# Design review: a nanobody against a putative Terrabacteria enzyme

The starting design is a nanobody (VHH) whose three binding loops rest on a mostly helical face of its target, a putative enzyme from the Terrabacteria group annotated as altering gene expression. All structures and binding effects described here are computed, not measured.

Target sequence: MYNVPQAIGPYSPYRKAGTLLFTSGQLPIDPETNELEDTFTDQCKRSLMNIQSILEKENLKMEDVIKTTVLLKDLSDFDEVNRLFEDFFEEPYPARTAFEVSKLPKNAMIEIEAIAFLK

Starting nanobody: QVQLVESGGGMVQPGGSLRLSCAASGFTFSFYPMSWVRRAPGKGPEWVSSISAIANVMLYADSVKGRFTISRDNAKNTLYLQMNSLKPEDTALYYCAKLKYLYSGELEDWGQGTQVTVSS

Folding the sequences together gives this model.
């Protein structure tokens, strides 16, 4: 549960400032294989699980997330994001920005970053 | 291929306890919400409990709230149901099921079931 993909450049997986924790954008990479998940659904699940793994390093839970930003290759996948957010979060849901991008690193279909409240 | 193998059933007296297990293989267990469904003699399937993929949400039917606890161990690919304060009404074949989404109720796969019999 504490595995996250290794950083592939000059960035931290997360940083803390005051009462907030900021994750880097989480690509849907399996931390054990270092490969992207195959389908959009599995990619979205993996990105969310990678966020969860970061939060666990600071003893936080998905309920502590207050904001997400969701980068999508194709906005037609937005309904699937909504269904998976219902599975991974409880009310009150985090605030959310979502938009379509030209290209994501490693040709991913999704990238998610989160801001969480430190307990 | 998806395999779900339930175990831990048996005969118990009213008020007793049992712990069911479901060993999962053939899919990435940690990606899927899971459920327990039961079928009493002569009746159709009845949803018992569901748990999210990351185990942060647990849902229960009203008839089992406070008596049953669903849990999972994603490192061992195992789903559990702790059943306490068992009643004769809990007598049923209990199935482990793989869900597509936690709240949709759509079962993708299920096992052969394990029998729980509660009688004096």
């Amino acid at each position: 549960m504490y595995n996250v993909p290794q950083a592939i450049g000059p960035y931290s997986p997360y940083r803390k400032a005051g009462t907030l924790l900021f994750t880097s954008g989480q690509l849907p990479i399996d931390p054990e294989t270092n490969e992207l998940e195959d389908t959009f659904t599995d990619q979205c699940k993996r990105s969310l699980m990678n966020i969860q793994s970061i939060l666990e390093k600071e003893n936080l839970k998905m309920e502590d997330v207050i904001k997400t930003t969701v980068l999508l290759k194709d906005l037609s996948d937005f309904d699937e994001v909504n269904r998976l957010f219902e599975d991974f979060f409880e009310e009150p849901y985090p605030a959310r920005t979502a938009f379509e991008v030209s290209k994501l690193p490693k040709n991913a279909m999704i990238e998610i970053e989160a801001i969480a409240f430190l307990k | 291929q998806v395999q779900l193998v339930e175990s831990g059933g048996g005969m118990v007296q009213p008020g007793g306890s049992l712990r069911l297990s479901c060993a999962a293989s053939g899919f990435t267990f940690s990606f899927y919400p899971m459920s327990w469904v039961r079928r009493a003699p002569g009746k159709g399937p009845e949803w018992v409990s569901s748990i999210s993929a990351i185990a942060n949400v647990m849902l229960y039917a009203d008839s089992v709230k406070g008596r049953f606890t669903i849990s999972r161990d994603n490192a061992k690919n195992t789903l559990y149901l702790q059943m306490n304060s068992l009643k004769p009404e809990d007598t049923a074949l209990y199935y482990c099921a793989k869900l597509k989404y936690l709240y949709s109720g759509e079962l993708e796969d299920w096992g052969q079931g394990t029998q729980v019999t509660v009688s004096s």

Numbering is sequential along each chain, not by antibody convention. In CDR1, F31 lies against target E37, D42, K45, R46 and M49, with a backbone hydrogen bond to K45. In CDR2, I54 meets target Q52, M62 and F88, N56 hydrogen-bonds to the F88 backbone, and V57 rests on target E90. In CDR3, Y101 contacts target E80 and R83 and hydrogen-bonds to E80, L102 makes a backbone hydrogen bond to target D87, and Y103 leans on target E86.

Each step mutates the template, meaning the best design so far.

## CDR1 and the neighbouring loops

Step 1 combines Y32W and P33H in CDR1 with L102H in CDR3, and is predicted to bind far more weakly. Originally, Y32 grazes target D42 and K45, while P33 grazes target D87 and L102 bonds to it. The variant has no reliable pose, so the loss cannot be traced to any one mutation.

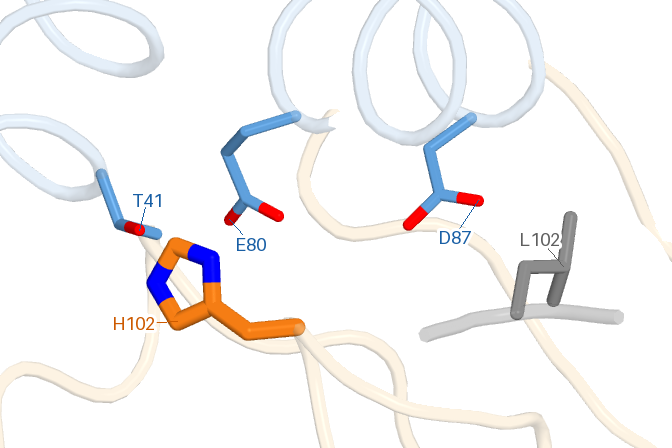
L102H overlaid on the earlier pose, with the old side chain gray, the new one orange, and target T41, E80 and D87 blue. Each close-up shows one of several predicted models, with close polar atoms joined by dashes; the description keeps to bonds found in a majority of the models.

Step 2, with S30I and F31L in CDR1 and V57I in CDR2, outperforms the template in silico. I30 packs against target M49, which serine only brushed, plausibly a better hydrophobic match. L31 keeps target E37, K45, R46 and the backbone bond, and I57 stays on target E90. Binder N74 and K100 gain hydrogen bonds to target Y2 and K45 respectively, and L102 settles against target D87. No mutation is isolated, and all three carry forward.

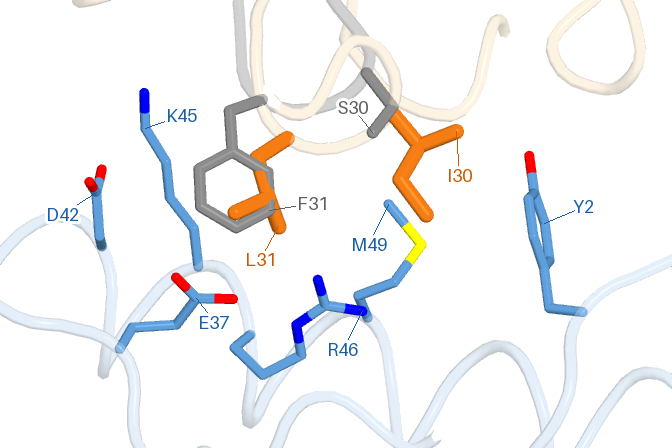
F31L and S30I beside target Y2, E37, D42, K45, R46 and M49.

Step 3 makes A53P alone in CDR2, and the design is predicted to bind more tightly. Alanine has no lasting contact, whereas proline rests on target F88. Its nonpolar ring probably suits the aromatic surface and may stiffen the loop. Binder K100 loses its backbone bond to target K45, but P53 joins the template.

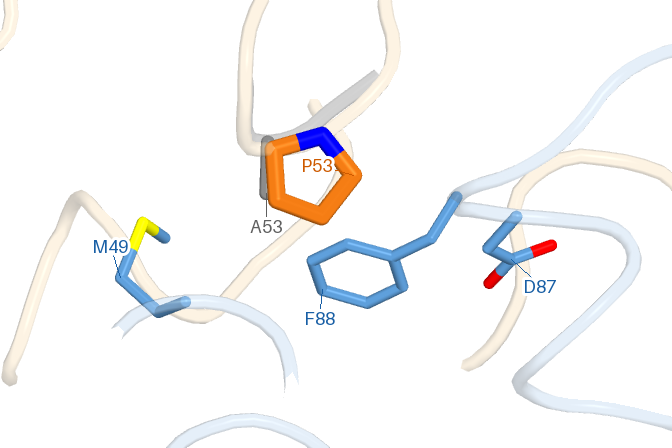
A53P with target M49, D87 and F88.

## CDR1 along the target's K45–M49 helix

Step 4 introduces I30R, L31F and L107I, and performs about as well as the template in silico. R30 keeps isoleucine's contacts with target Y2 and M49 but puts a positive charge near target R46. F31 adds M49, binder Y32 loses the template's hydrogen bond to target D42, and CDR3 position 107 stays off the interface. Gains and losses may cancel, and the template stands.

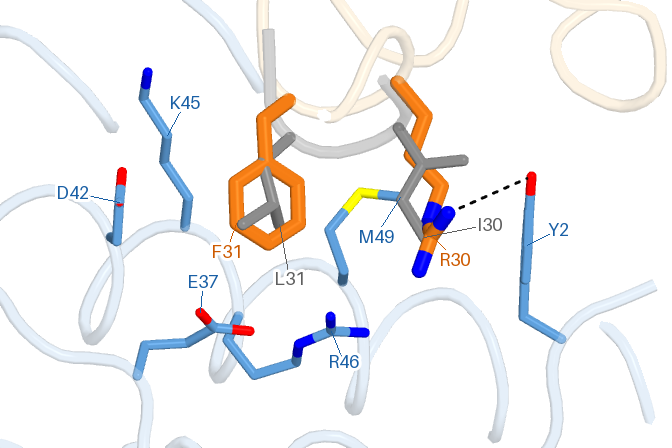
L31F and I30R near target Y2, D42, K45, R46 and M49.

Step 5, carrying I30F, M58K and E108L, underperforms in silico. F30 retains target Y2 and M49 and reaches R46, which binder L31 gives up, so the ring may compete with its neighbour. Positions 58 in CDR2 and 108 in CDR3 make no stable contact before or after, though their changed charges could contribute.

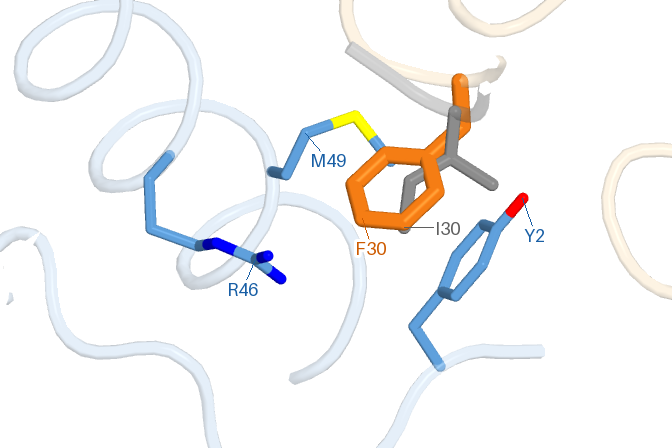
I30F with target Y2, R46 and M49.

Step 6 pairs L31F with Y103R, leaving predicted binding essentially unchanged. F31 again adds target M49, but R103 only skims target E86, where tyrosine packed, despite the complementary charges. Binder Y32 loses its bond to target D42, and I54 comes off target M49 and M62. Neither mutation is kept.

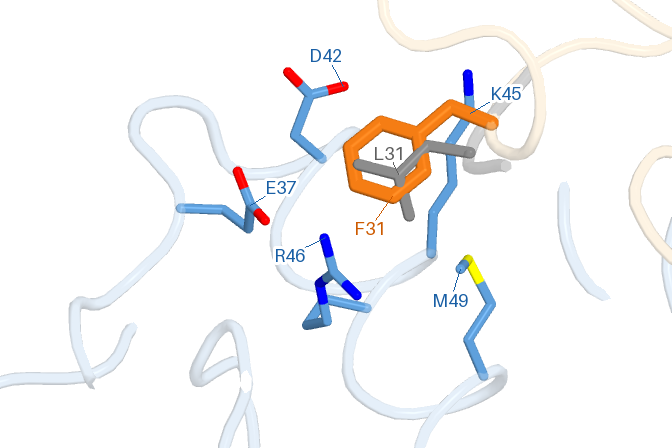
L31F against target E37, D42, K45, R46 and M49.

## The loops around target D87 and F88

Step 7 is the single CDR3 mutation K100D, which is predicted to bind far more weakly. Either residue only grazes target K45 and D87. Binder Y32 loses its bond to target D42 and S104 gains one to target R83, which hardly explains so large a drop. A plausible cause is electrostatic, since a negative charge replaces a positive one near D87.

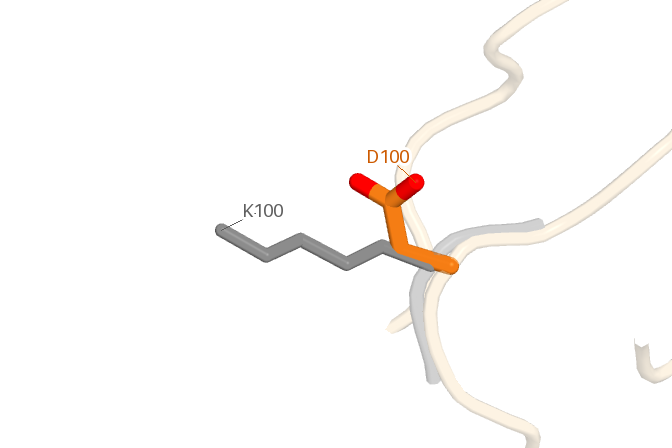
K100D, with no target residue close enough to be drawn.

With P53M, I54Y and Y103H, step 8 underperforms the template in silico. M53 keeps target F88 and adds K45. Y54 leaves target M62 and F88, reaching Y2 and hydrogen-bonding to target S53, while H103 moves from target E86 to D87. Binder L31 and Y32 also lose contacts. Larger CDR2 side chains may fit the hydrophobic patch poorly, although the three effects cannot be separated.

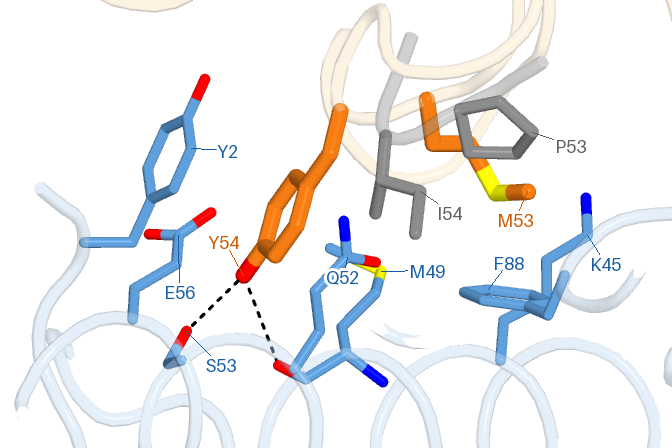
I54Y and P53M among target Y2, K45, M49, Q52, S53 and F88.

Step 9 joins L31R to Y101F, and predicted binding is much weaker. No dependable pose emerges. Arginine would bring positive charge to where leucine lies on target K45 and R46, and phenylalanine lacks the hydroxyl with which Y101 presumably bonds to target E80. Either could be responsible.

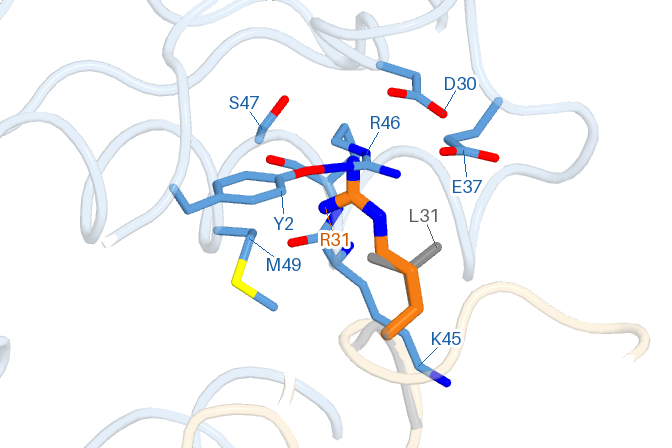
L31R overlaid on the earlier pose, near target E37, K45, R46 and M49.

Step 10 makes I54V and A55G in CDR2 and outperforms the template in silico. V54 touches the same target residues as isoleucine (M49, Q52, M62 and F88), and position 55 stays out of steady contact. The contacts do not explain the gain, though smaller residues may let the loop seat with less strain. Both mutations carry forward.

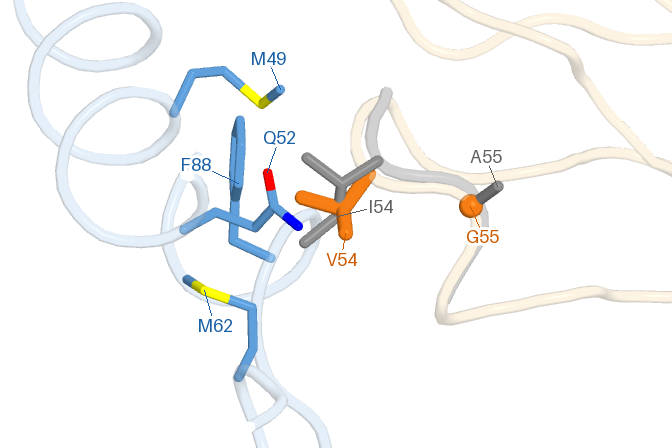
I54V and A55G with target M49, Q52, M62 and F88.

## CDR2 and CDR3 along the target's E80–F88 helix

Step 11, comprising Y32H, S52E and Y101K, underperforms by a wide margin in silico. The variant cannot be placed with confidence. It replaces the tyrosines that hydrogen-bond to target D42 and E80, and puts an acid where binder S52 brushes target D87. Lost bonds and charge repulsion are both possible causes.

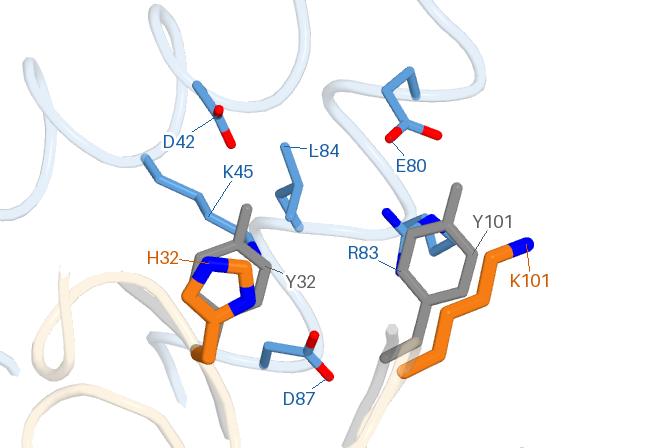
Y101K and Y32H with target D42, K45, E80, R83, L84 and D87.

Step 12 brings I30S, P53V and Y101N, and is predicted to bind far more weakly. Again the pose is uncertain. The replaced residues cover target M49, F88 and the E80, R83 and L84 patch respectively. Small, polar serine and asparagine probably cannot supply that packing, but no single cause is established.

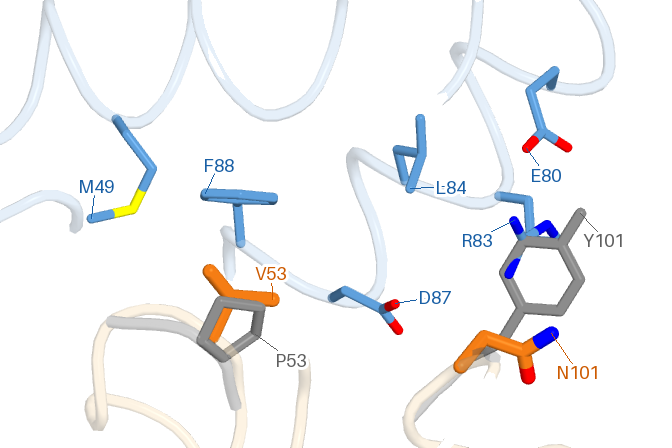
Y101N and P53V with target M49, E80, R83, L84 and F88.

In step 13, P53I alone greatly underperforms the template in silico. Isoleucine keeps target F88 and adds K45 and M49, while neighbouring binder V54 loses M49. Touching more residues is therefore no guarantee of improvement. Branching close to the backbone may displace V54, or the loop may depend on the shape proline imposes.

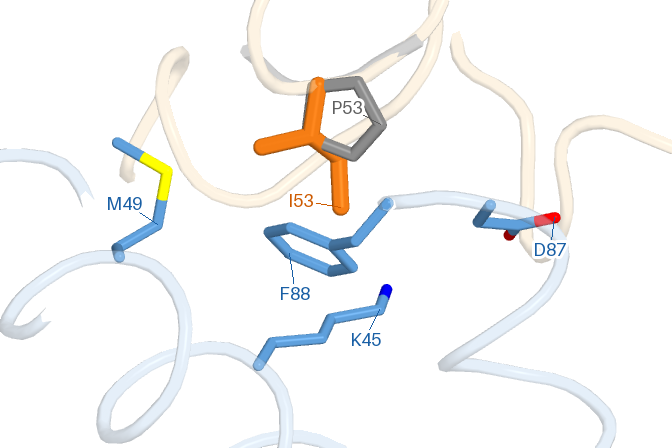
P53I beside target K45, M49, D87 and F88.

Step 14 combines S52Y and Y101R, and predicted binding falls steeply. R101 gives up target E80 and L84 for salt bridges with E86 and D87 and a hydrogen bond to the R83 backbone. Y52 makes only glancing contacts. The pose shifts, taking P53 off target F88 and V54 off target Q52 and M62. The salt bridges, even with new CDR1 contacts, apparently do not repay these losses.

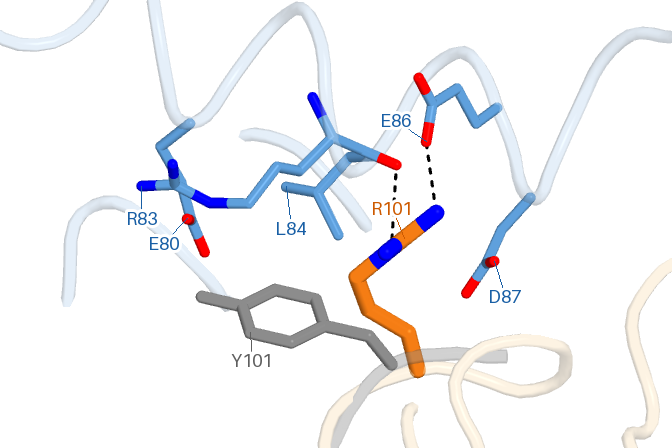
Y101R with target E80, R83, L84, E86 and D87.

## Both sides of target M49

Step 15, with I30M and L31F, roughly matches the template in silico. M30 covers target M49 as isoleucine does, and F31 adds target E37. Binder P53 gains target D87 while Y101 loses target L84. Both CDR1 positions seem to tolerate some hydrophobic exchange, and the template is unchanged.

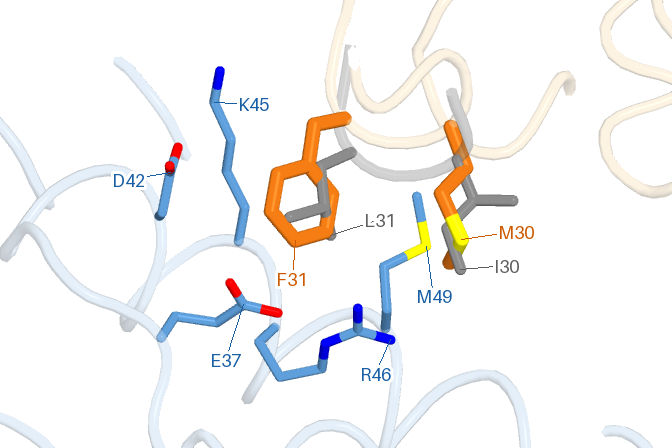
L31F and I30M along target E37, D42, K45, R46 and M49.

Step 16 places I30W and L31H at the same positions and is predicted to bind much more weakly. W30 keeps target M49 and adds Y2. H31 retains target K45 and gains M49 but loses D42 and R46, and binder V54 slips off target M62. Tryptophan's bulk or histidine's polarity may disturb the fit, despite a new bond from Y101 to target R83.

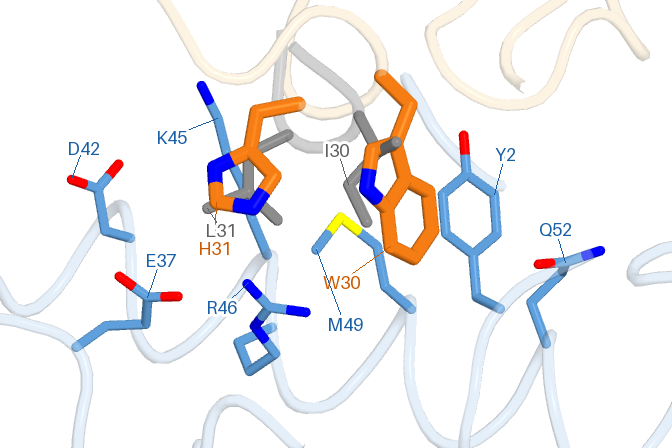
L31H and I30W near target Y2, D42, K45, R46 and M49.

Step 17 pairs L31F with V54I and underperforms in silico. F31 adds target E37 and M49, whereas I54 holds only target Q52 and F88, losing M49 and M62. Because L31F appears in three earlier neutral variants, suspicion falls on isoleucine, or on the two larger residues competing around M49.

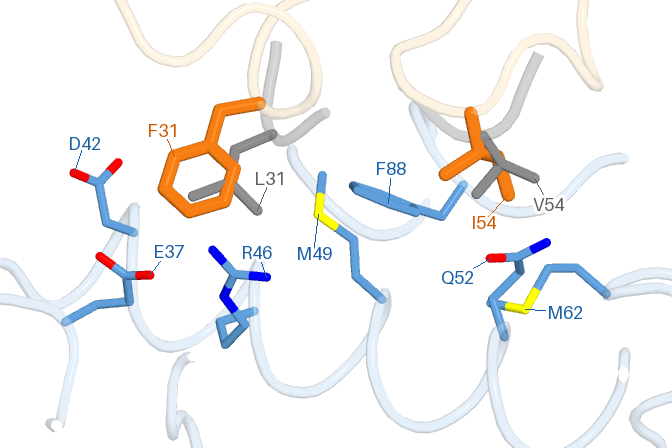
L31F and V54I with target E37, R46, M49, Q52, M62 and F88.

Step 18 introduces Y32W and V54H, and the design is predicted to bind far more weakly. With no trustworthy pose, the cause stays open. Tryptophan may be unable to reproduce tyrosine's bond to target D42, and histidine is larger and more polar than the valine nestled against target M49, M62 and F88.

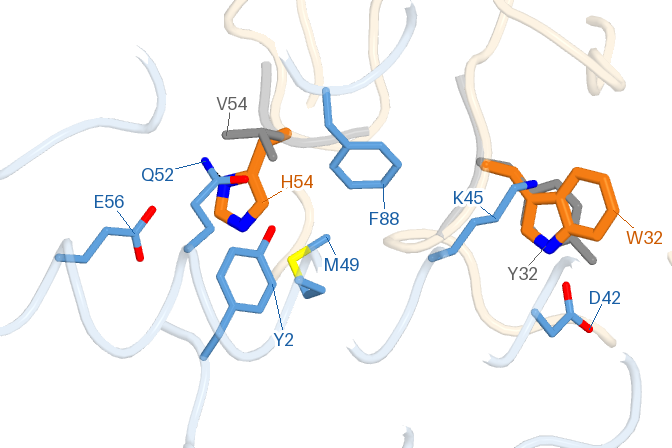
V54H and Y32W among target D42, K45, M49, Q52 and F88.

## The edge from target D87 to E90

Step 19 makes I57V and L102I, and heavily underperforms the template in silico. V57 keeps target E90 but no longer reaches F88. I102 preserves both the packing and the backbone bond at target D87. The lost F88 contact may matter, as may the altered branching at 102, but the contacts explain little of so large a drop.

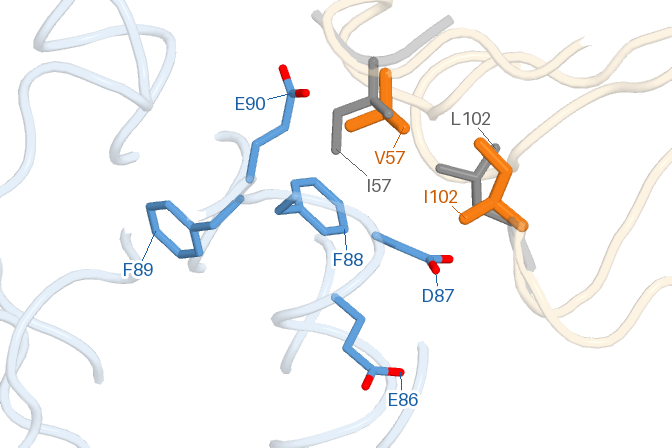
I57V and L102I with target E86, D87, F88, F89 and E90.

## The interface as a whole

The best design is the template from step 10, carrying S30I, F31L, A53P, I54V, A55G and V57I. It has a confidently modelled interface and is predicted to bind far more tightly than the start.

Final nanobody: QVQLVESGGGMVQPGGSLRLSCAASGFTFILYPMSWVRRAPGKGPEWVSSISPVGNIMLYADSVKGRFTISRDNAKNTLYLQMNSLKPEDTALYYCAKLKYLYSGELEDWGQGTQVTVSS

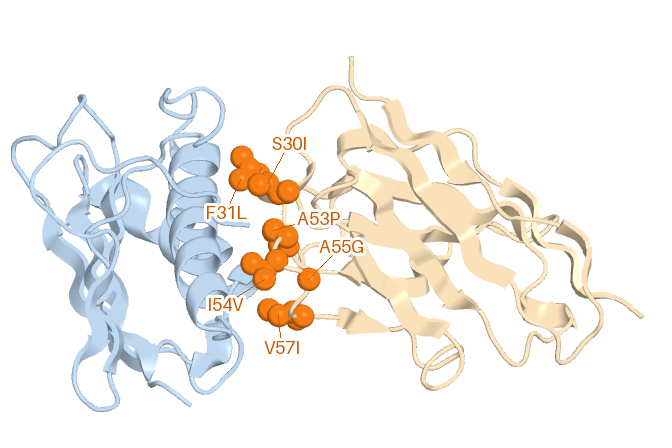
The final complex, with the target pale blue, the binder pale orange and side chains that differ from the start as orange spheres.

The predictions favor compact hydrophobic side chains over target M49, M62 and F88: proline at binder position 53, valine at 54 beside glycine at 55, and isoleucine at 30 and 57. Proline has the clearest support, from single mutations. Position 31 suits leucine or phenylalanine lying along target K45 and R46. Around this core, the favored design keeps hydrogen bonds from binder Y32, N56, Y101 and L102 to target D42, the F88 backbone, E80 and D87 respectively, with Y103 resting on target E86.

The predictions most directly disfavor isoleucine at binder position 53 and aspartate in place of K100. Combined mutations also argue, less specifically, against large rings at 30 or 54, polar or charged residues at 31, and replacing the tyrosines at 32 and 101.